Researcher: The target is an AMP-binding enzyme C-terminal domain-containing protein from Amniota: SAAWKEPWAGPCAGAELSLCSPRYRIGPFEVESALIEHPAVAEAAVVSSPDPVRGEVVKAFIVVTPAFVSHDREKLTLELQQHVKKATAPYKYPRKVEFVQDLPKTVSGKIQRKVLKNKEWARV

The starting antibody Fv, numbered sequentially along each chain, is: VH: QVQLQQSGPELVRPGASVKMSCKASGYDFTGYFIHWVKQRPGQALEWIGMIFPKYGIATLNQKFRGKATLNVDKSSNTAYMQLSSLTSEDSAVYYCARLLIHESYWGQGTTLTVSS VL: DIQMTQSPASLSASVGETVTITCRASENVDYLVTWYQQKQGKSPQLLVYNAANLAEGVPSRFSGSGSGTQFSLKINSLQPEDFGGYFCQHRYDKTRTFGGGTKLEVK

In silico complex, binder last:
């Protein structure tokens, strides 16, 4: 059924802007845009993360806004996951969420998603 | 069925304020943003802002800060927009909408006429 | 806020022609651009999302392309029902600004 279609074609190899599928543009920016939309999210970065069942899954790193610093992290994870499902598609959500104080950036202020991805895959 | 039913036409004088409504049905109102969009006759769509009903938190286009105020009433599944200090530039059709990445649902529009 | 500059503002064409509408973002928006169609007297309707994906029910004569700051909507072999307004919009940050629109009229 449609409910168990490939939930994530994975972040595209190489450039973060690469398309994952010719028919559907599925990539980290679609998920990041949905996350950033949420009032709890100040910054978001989405990368692939290893998974023993799926090979890889989507992982989001979240910097919370001040209003949500004291919110329960497990409940907020579920809320953000549900928000992405509603905003995109039922299977296009981050299966892993990690809350961080800051994200790695270049001197020009661009988020270094490759740094996060390399750390995730170094543990495999 | 997702439906957004907007309040009727408004005719007001310059300097006044007006409040228009957008009643949602057919879905979980609290879990989705409501967007507001202005369109003057024959002109472009202008994004006013959006509000997340669960928390009542709004994000406004900088152009509309001080002009537009967004609110919700969760008990009636209704979003509201108030426009203040009206001028002839505010005469337009105003839409509410639920805008997702791959779907959009729009109200029918509320016509506001500001006339001296 | 990110500005979207759309061109042309007005376009006349005949049924059967191919037309292209462009949209330029004031800063990088990745592929996060949406196109809407608005027929006279109607609410806007979603046409293309994420720059290149057709919304449900949209005919294949429509196609979108672009990334970064430059985006295009192409309509092959115009049909009578294609005349109307076209608007781009970004979804890159918390704002959702629209382009200035293109009015597509029958020649």

Modeller: All structures and effects here come from a structure prediction model's assessment of the interface, with nothing measured in a lab.

Researcher: What does VL D30Y do?

Modeller: Predicted affinity increases, making this the best design so far. Both side chains at this CDR-L1 position rest against target F29, but an aromatic ring probably suits that hydrophobic neighbour better than a carboxylate. VL Y31 also gains a hydrogen bond to the backbone of target F29.

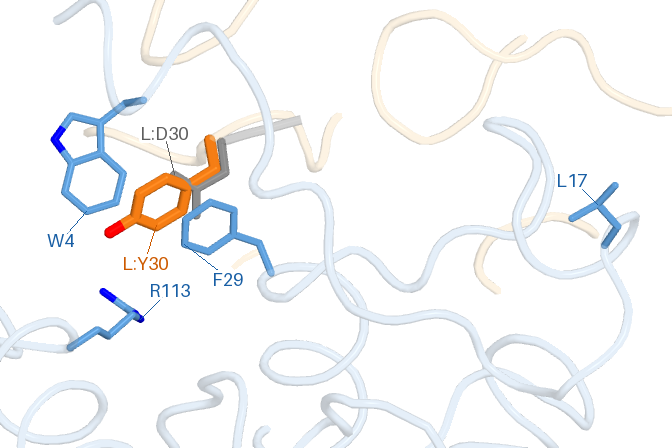
VL D30Y, with the old side chain gray, the new one orange, and target W4, L17, F29 and R113 blue. Only one of the repeated predictions is pictured each time, with dashes for its possible hydrogen bonds; the description keeps to bonds found in a majority of the models.

Researcher: And adding VL L32V + VL R96S?

Modeller: That variant is inferior by the score. Valine keeps leucine's contact with target F29 but misses E30. In CDR-L3, serine gives up arginine's salt bridge to target E37. That loss may outweigh new contacts elsewhere, including VH M50 against target E37, though the pair leaves the cause open.

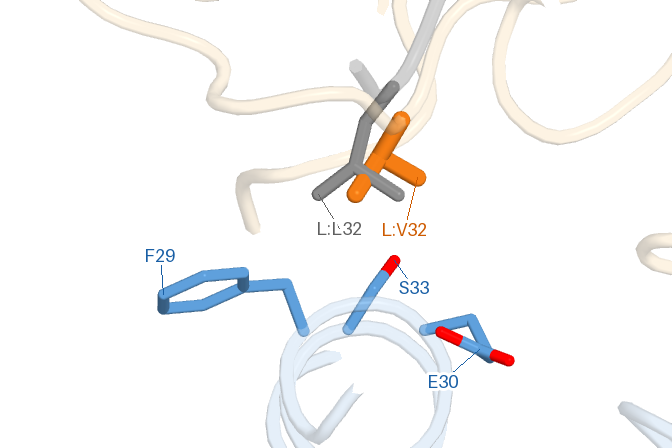
VL L32V beside target F29, E30 and S33.

Researcher: How about VH F52I + VL Y30K?

Modeller: Predicted affinity decreases. In CDR-H2, phenylalanine covers target H38 and P39, whereas isoleucine reaches only P39. Lysine still meets target F29. Each replacement removes an aromatic face from a ring on the target, so either could be responsible.

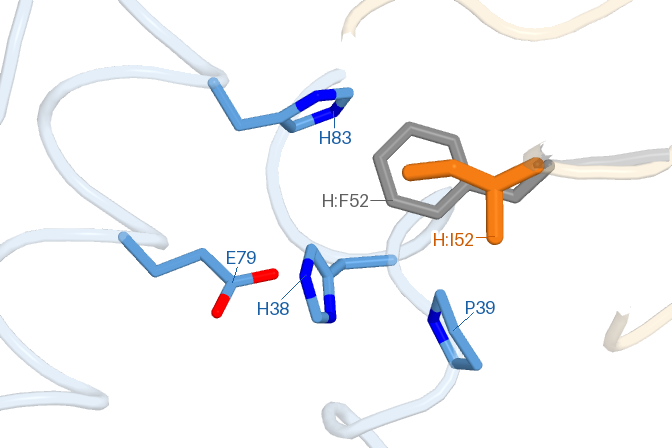
VH F52I with target H38, P39, E79 and H83.

Researcher: What happens with VH I101T, in CDR-H3?

Modeller: It is predicted to be neutral and is not kept. Isoleucine lies against target T88, while threonine hydrogen-bonds to the backbone of target A87 through its own backbone and its hydroxyl. The polar gain seems to balance the lost packing.

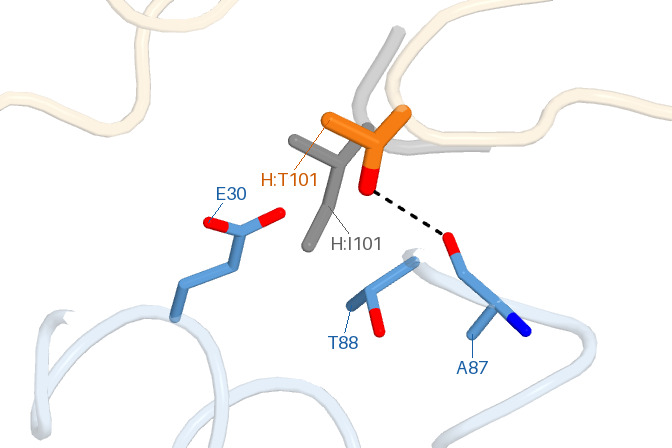
VH I101T near target E30, A87 and T88.

Researcher: What about VH D28N + VL Y92F?

Modeller: The pair is predicted to be deleterious. Uncharged asparagine in CDR-H1 loses the salt bridge to target K86. In CDR-L3, tyrosine grazes target S33, I36 and R113, and phenylalanine only I36. Hydrogen bonds from VH H102 and VL Y31 to the target backbone also disappear, so several causes are plausible.

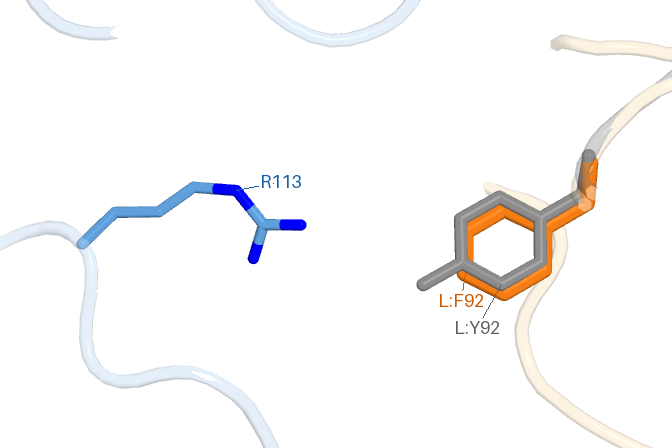
VL Y92F alongside target R113.

Researcher: And VH I101T + VL D93G?

Modeller: This is superior by the score and becomes the best design so far. Threonine again bonds to the backbone of target A87. In CDR-L3, an aspartate that only skims target I36 gives way to a glycine whose backbone hydrogen-bonds to target S33, although VL R91 loses its salt bridge to target E37. Since threonine alone is neutral, the gain probably comes from glycine or the combination. Glycine's flexibility may help the loop settle against the target helix.

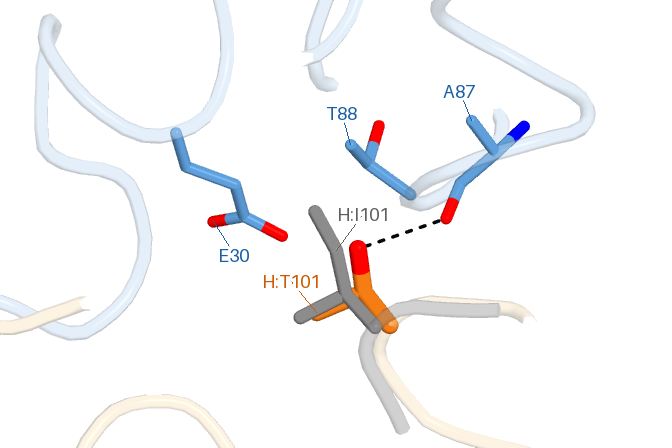
VH I101T with target E30, A87 and T88.

Researcher: From there, what does VL Y92N + VL R96V give?

Modeller: A decrease in predicted affinity. Tyrosine sits against target S33, while asparagine only brushes S33 and I36. Valine cannot replace arginine's salt bridge to target E37. As with serine at that position, losing the charge pair is a likely cost.

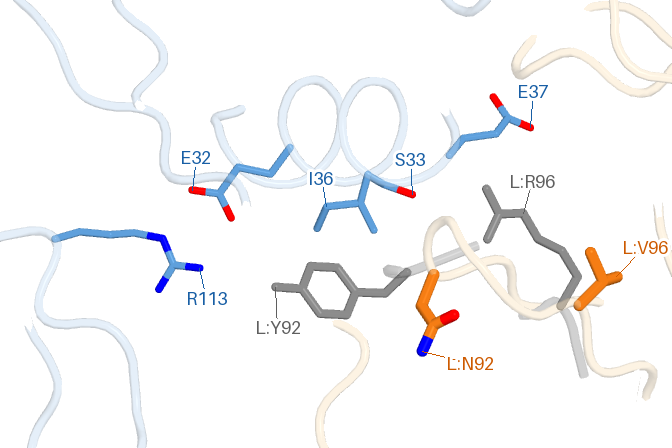
VL Y92N + VL R96V among target E32, S33, I36, E37 and R113.

Researcher: How does VL V29I fare?

Modeller: Predicted affinity is essentially unchanged, and valine stays. Neither side chain at this CDR-L1 position has a lasting contact with the target, so the added carbon apparently has little to offer.

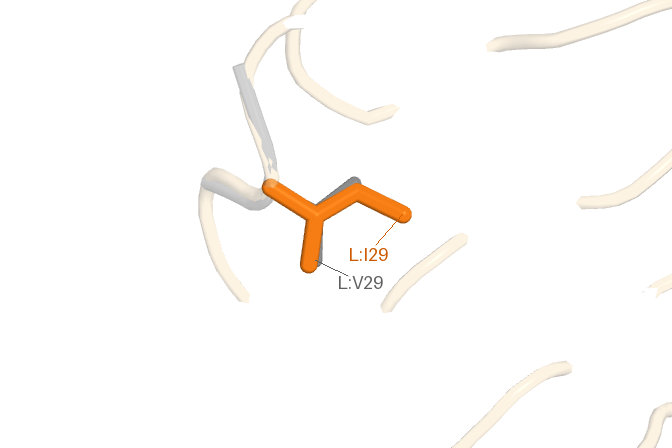
VL V29I, with no target residue close enough to be drawn.

Researcher: What about VH F33L + VL Y92V?

Modeller: The pair is predicted to be beneficial, and both join the best design so far. In CDR-H1, leucine keeps the contact with target E37 but lets go of H83. Valine leaves target S33, and VL G93 loses its hydrogen bond there. In exchange, VL L32 meets target S33, VL R96 hydrogen-bonds to it, and VL R91 regains its salt bridge to target E37. Smaller side chains may let their neighbours fit this helix better, but neither replacement can take the credit alone.

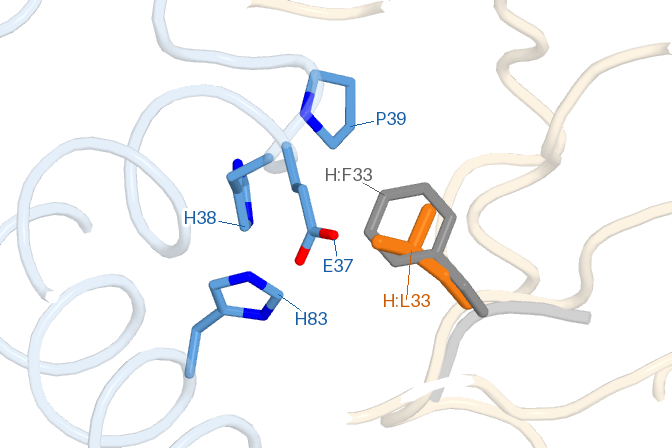
VH F33L beside target E37, H38, P39 and H83.

Researcher: And VL N50R + VL R96H on that design?

Modeller: It is inferior by the score. In CDR-L2, arginine turns a hydrogen bond with target E30 into a salt bridge, but brings its positive charge near target K92. Histidine still touches target E37, without the salt bridge to it or the hydrogen bond to target S33. Repulsion, those lost bonds, or both may explain the result.

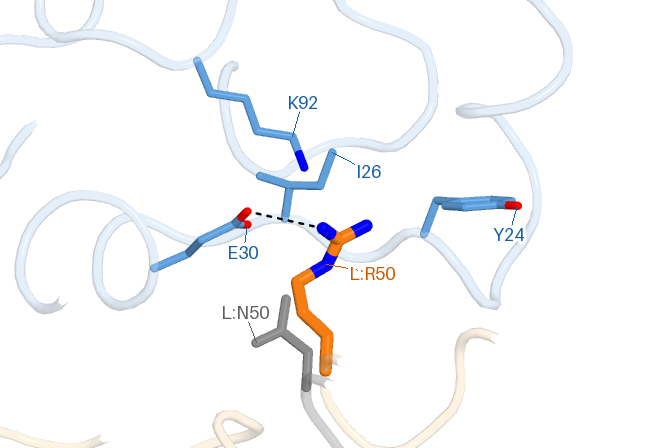
VL N50R with target Y24, I26, E30 and K92.

Researcher: What is the effect of VH Y32K + VL Y31R?

Modeller: Predicted affinity decreases. VL Y31 nestles against target G27, F29 and E30 and hydrogen-bonds to their backbone, and arginine abandons all that for target W8. Lysine keeps VH Y32's contact with target K86, though it pairs like charges. The lost VL network looks the likelier cause, but is not isolated.

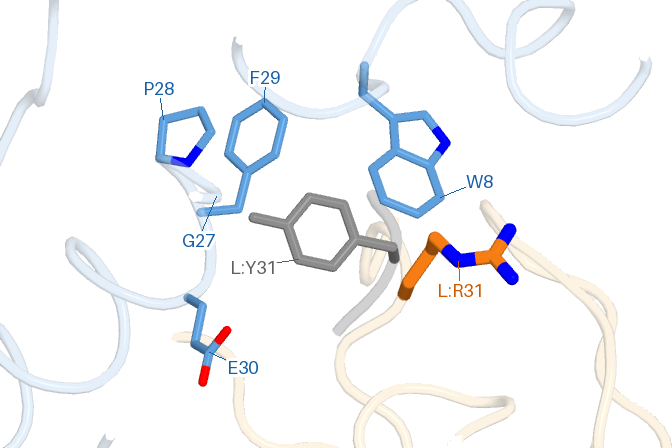
VL Y31R near target W8, G27, P28, F29 and E30.

Researcher: What does VL L32V do by itself?

Modeller: It is level by the score, so leucine stays. Valine holds target F29 but loses E30 and S33, perhaps offset by VL Y30 bonding to target R113 and VL N50 leaning on target E30. This points to VL R96S as the trouble in the earlier pair, although the surrounding design has since changed.

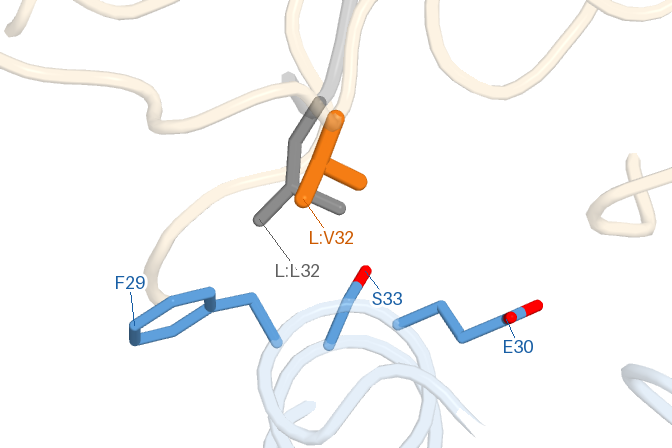
VL L32V with target F29, E30 and S33.

Researcher: How about VH G31Y + VL L32K?

Modeller: That is predicted to be deleterious. Tyrosine in CDR-H1 makes fuller contact with target K86 than glycine does. Lysine keeps target F29 and trades E30 and S33 for a salt bridge to target E32. Next door, however, VL Y31 loses its packing against target E30 and its hydrogen bonds to target G27 and E30. Disturbing that tyrosine may cost more than the new contacts return.

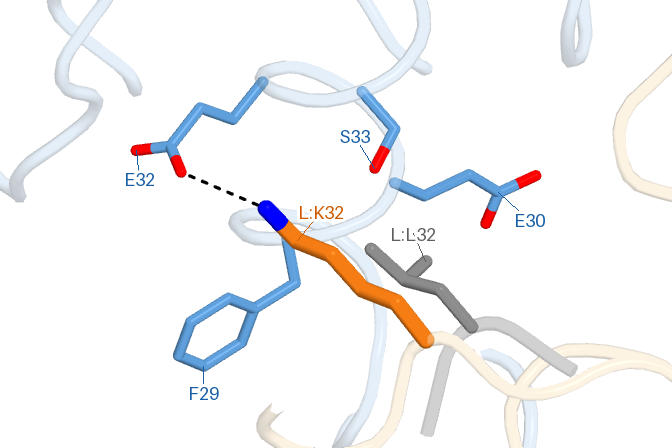
VL L32K beside target F29, E30, E32 and S33.

Researcher: And VH F52Y + VH Y55F?

Modeller: Predicted affinity holds about steady, and neither is kept. The hydrogen bond to target E79 moves with the hydroxyl, from VH position 55 to 52. The rings still cover target H38, P39 and F68, so the two arrangements seem equivalent.

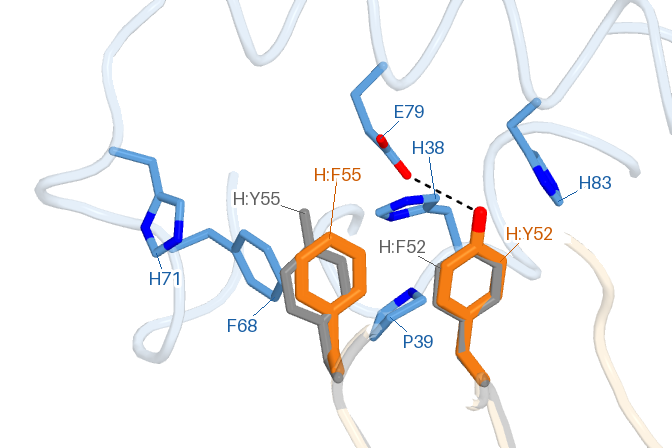
VH F52Y + VH Y55F among target H38, P39, F68, H71, E79 and H83.

Researcher: What happens with VH T101W?

Modeller: It is predicted to be neutral, and threonine remains. Tryptophan spreads beyond target E30 and T88 onto S33, A34, E37 and A87. It keeps the backbone hydrogen bond to target A87 but lacks the hydroxyl's, while VL L32 and VL R96 lose their hold on target S33. The extra bulk appears to displace about as much as it adds.

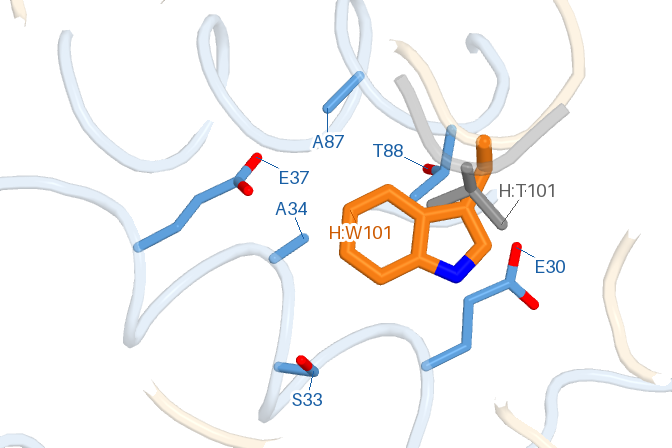
VH T101W with target E30, S33, A34, E37, A87 and T88.

Researcher: And VH F52Y alone?

Modeller: It is comparable by the score and is not carried forward. Either ring lies against target H38 and P39. With VH Y55 present, the added hydroxyl makes no hydrogen bond to the target, which suggests the ring is what counts.

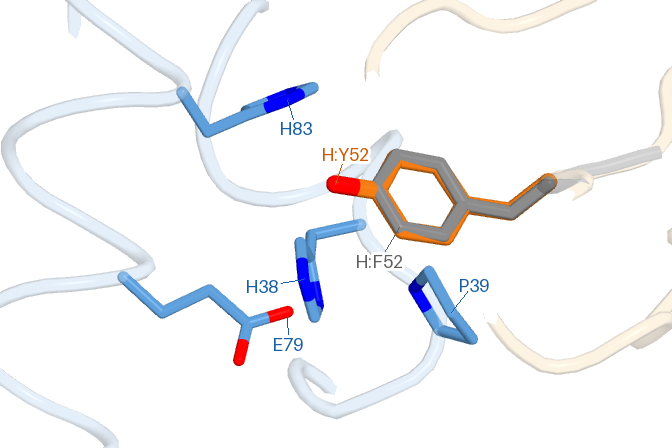
VH F52Y near target H38, P39, E79 and H83.

Researcher: What about VH Y32V + VH L100W?

Modeller: Predicted affinity stays about the same, so neither is adopted. Valine largely withdraws from target K86, while tryptophan in CDR-H3 keeps leucine's contact with target A87 and extends to K86. VH D28 also forms a salt bridge with that lysine. The contacts seem merely redistributed.

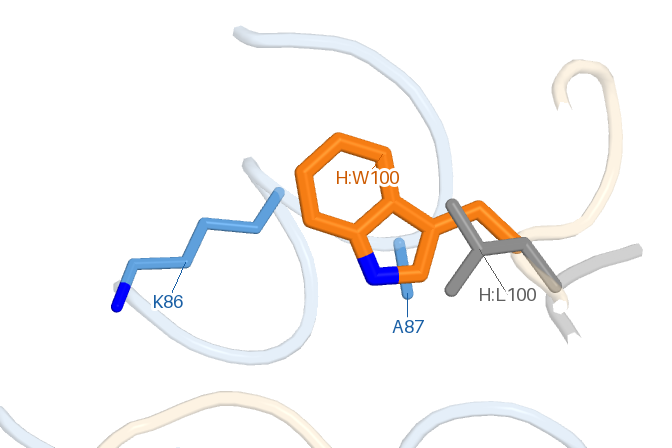
VH L100W beside target K86 and A87.

Researcher: Which design is best overall?

Modeller: The one carrying VH F33L + VH I101T + VL D30Y + VL Y92V + VL D93G. It is far superior to the start by the score, and its interface is predicted with confidence: VH: QVQLQQSGPELVRPGASVKMSCKASGYDFTGYLIHWVKQRPGQALEWIGMIFPKYGIATLNQKFRGKATLNVDKSSNTAYMQLSSLTSEDSAVYYCARLLTHESYWGQGTTLTVSS VL: DIQMTQSPASLSASVGETVTITCRASENVYYLVTWYQQKQGKSPQLLVYNAANLAEGVPSRFSGSGSGTQFSLKINSLQPEDFGGYFCQHRVGKTRTFGGGTKLEVK

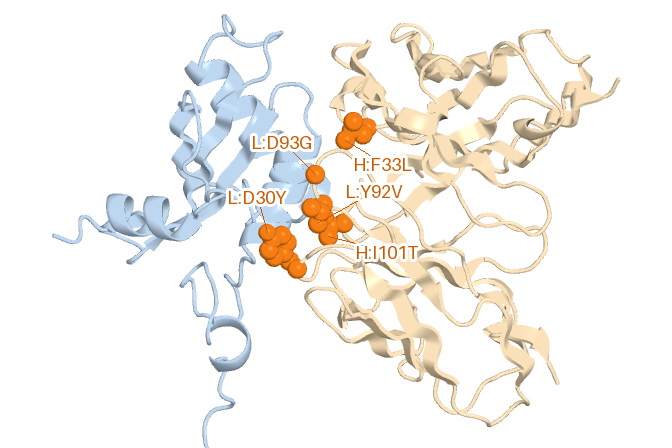
The whole final complex, with the target pale blue, the binder pale orange, and side chains that differ from the start as orange spheres.

Researcher: What does this target want from a binder?

Modeller: The predictions favor a close fit along the target helix from F29 to E37. That means an aromatic ring at VL 30, tyrosine at VL 31 to bond with the target backbone, and leucine or valine at VL 32. Target E37 pairs with arginines at VL 91 and 96, and every variant replacing VL R96 is inferior, though each carries another replacement too. Smaller residues are favored nearby, at least in combination: glycine at VL 93 with threonine at VH 101, and leucine at VH 33 with valine at VL 92.

Elsewhere, the favored design places aromatic rings at VH 52 and 55 over target H38, P39 and F68, offers VH K54 and a tyrosine hydroxyl to target E79, and hydrogen-bonds to the target backbone through VH T101, VH H102 and VL K94. Tryptophan in CDR-H3 brings no predicted gain. Be wary of adding positive charge at VL 30, 31, 32 or 50, since the paired variants that do so all lower predicted affinity, even when a new salt bridge forms.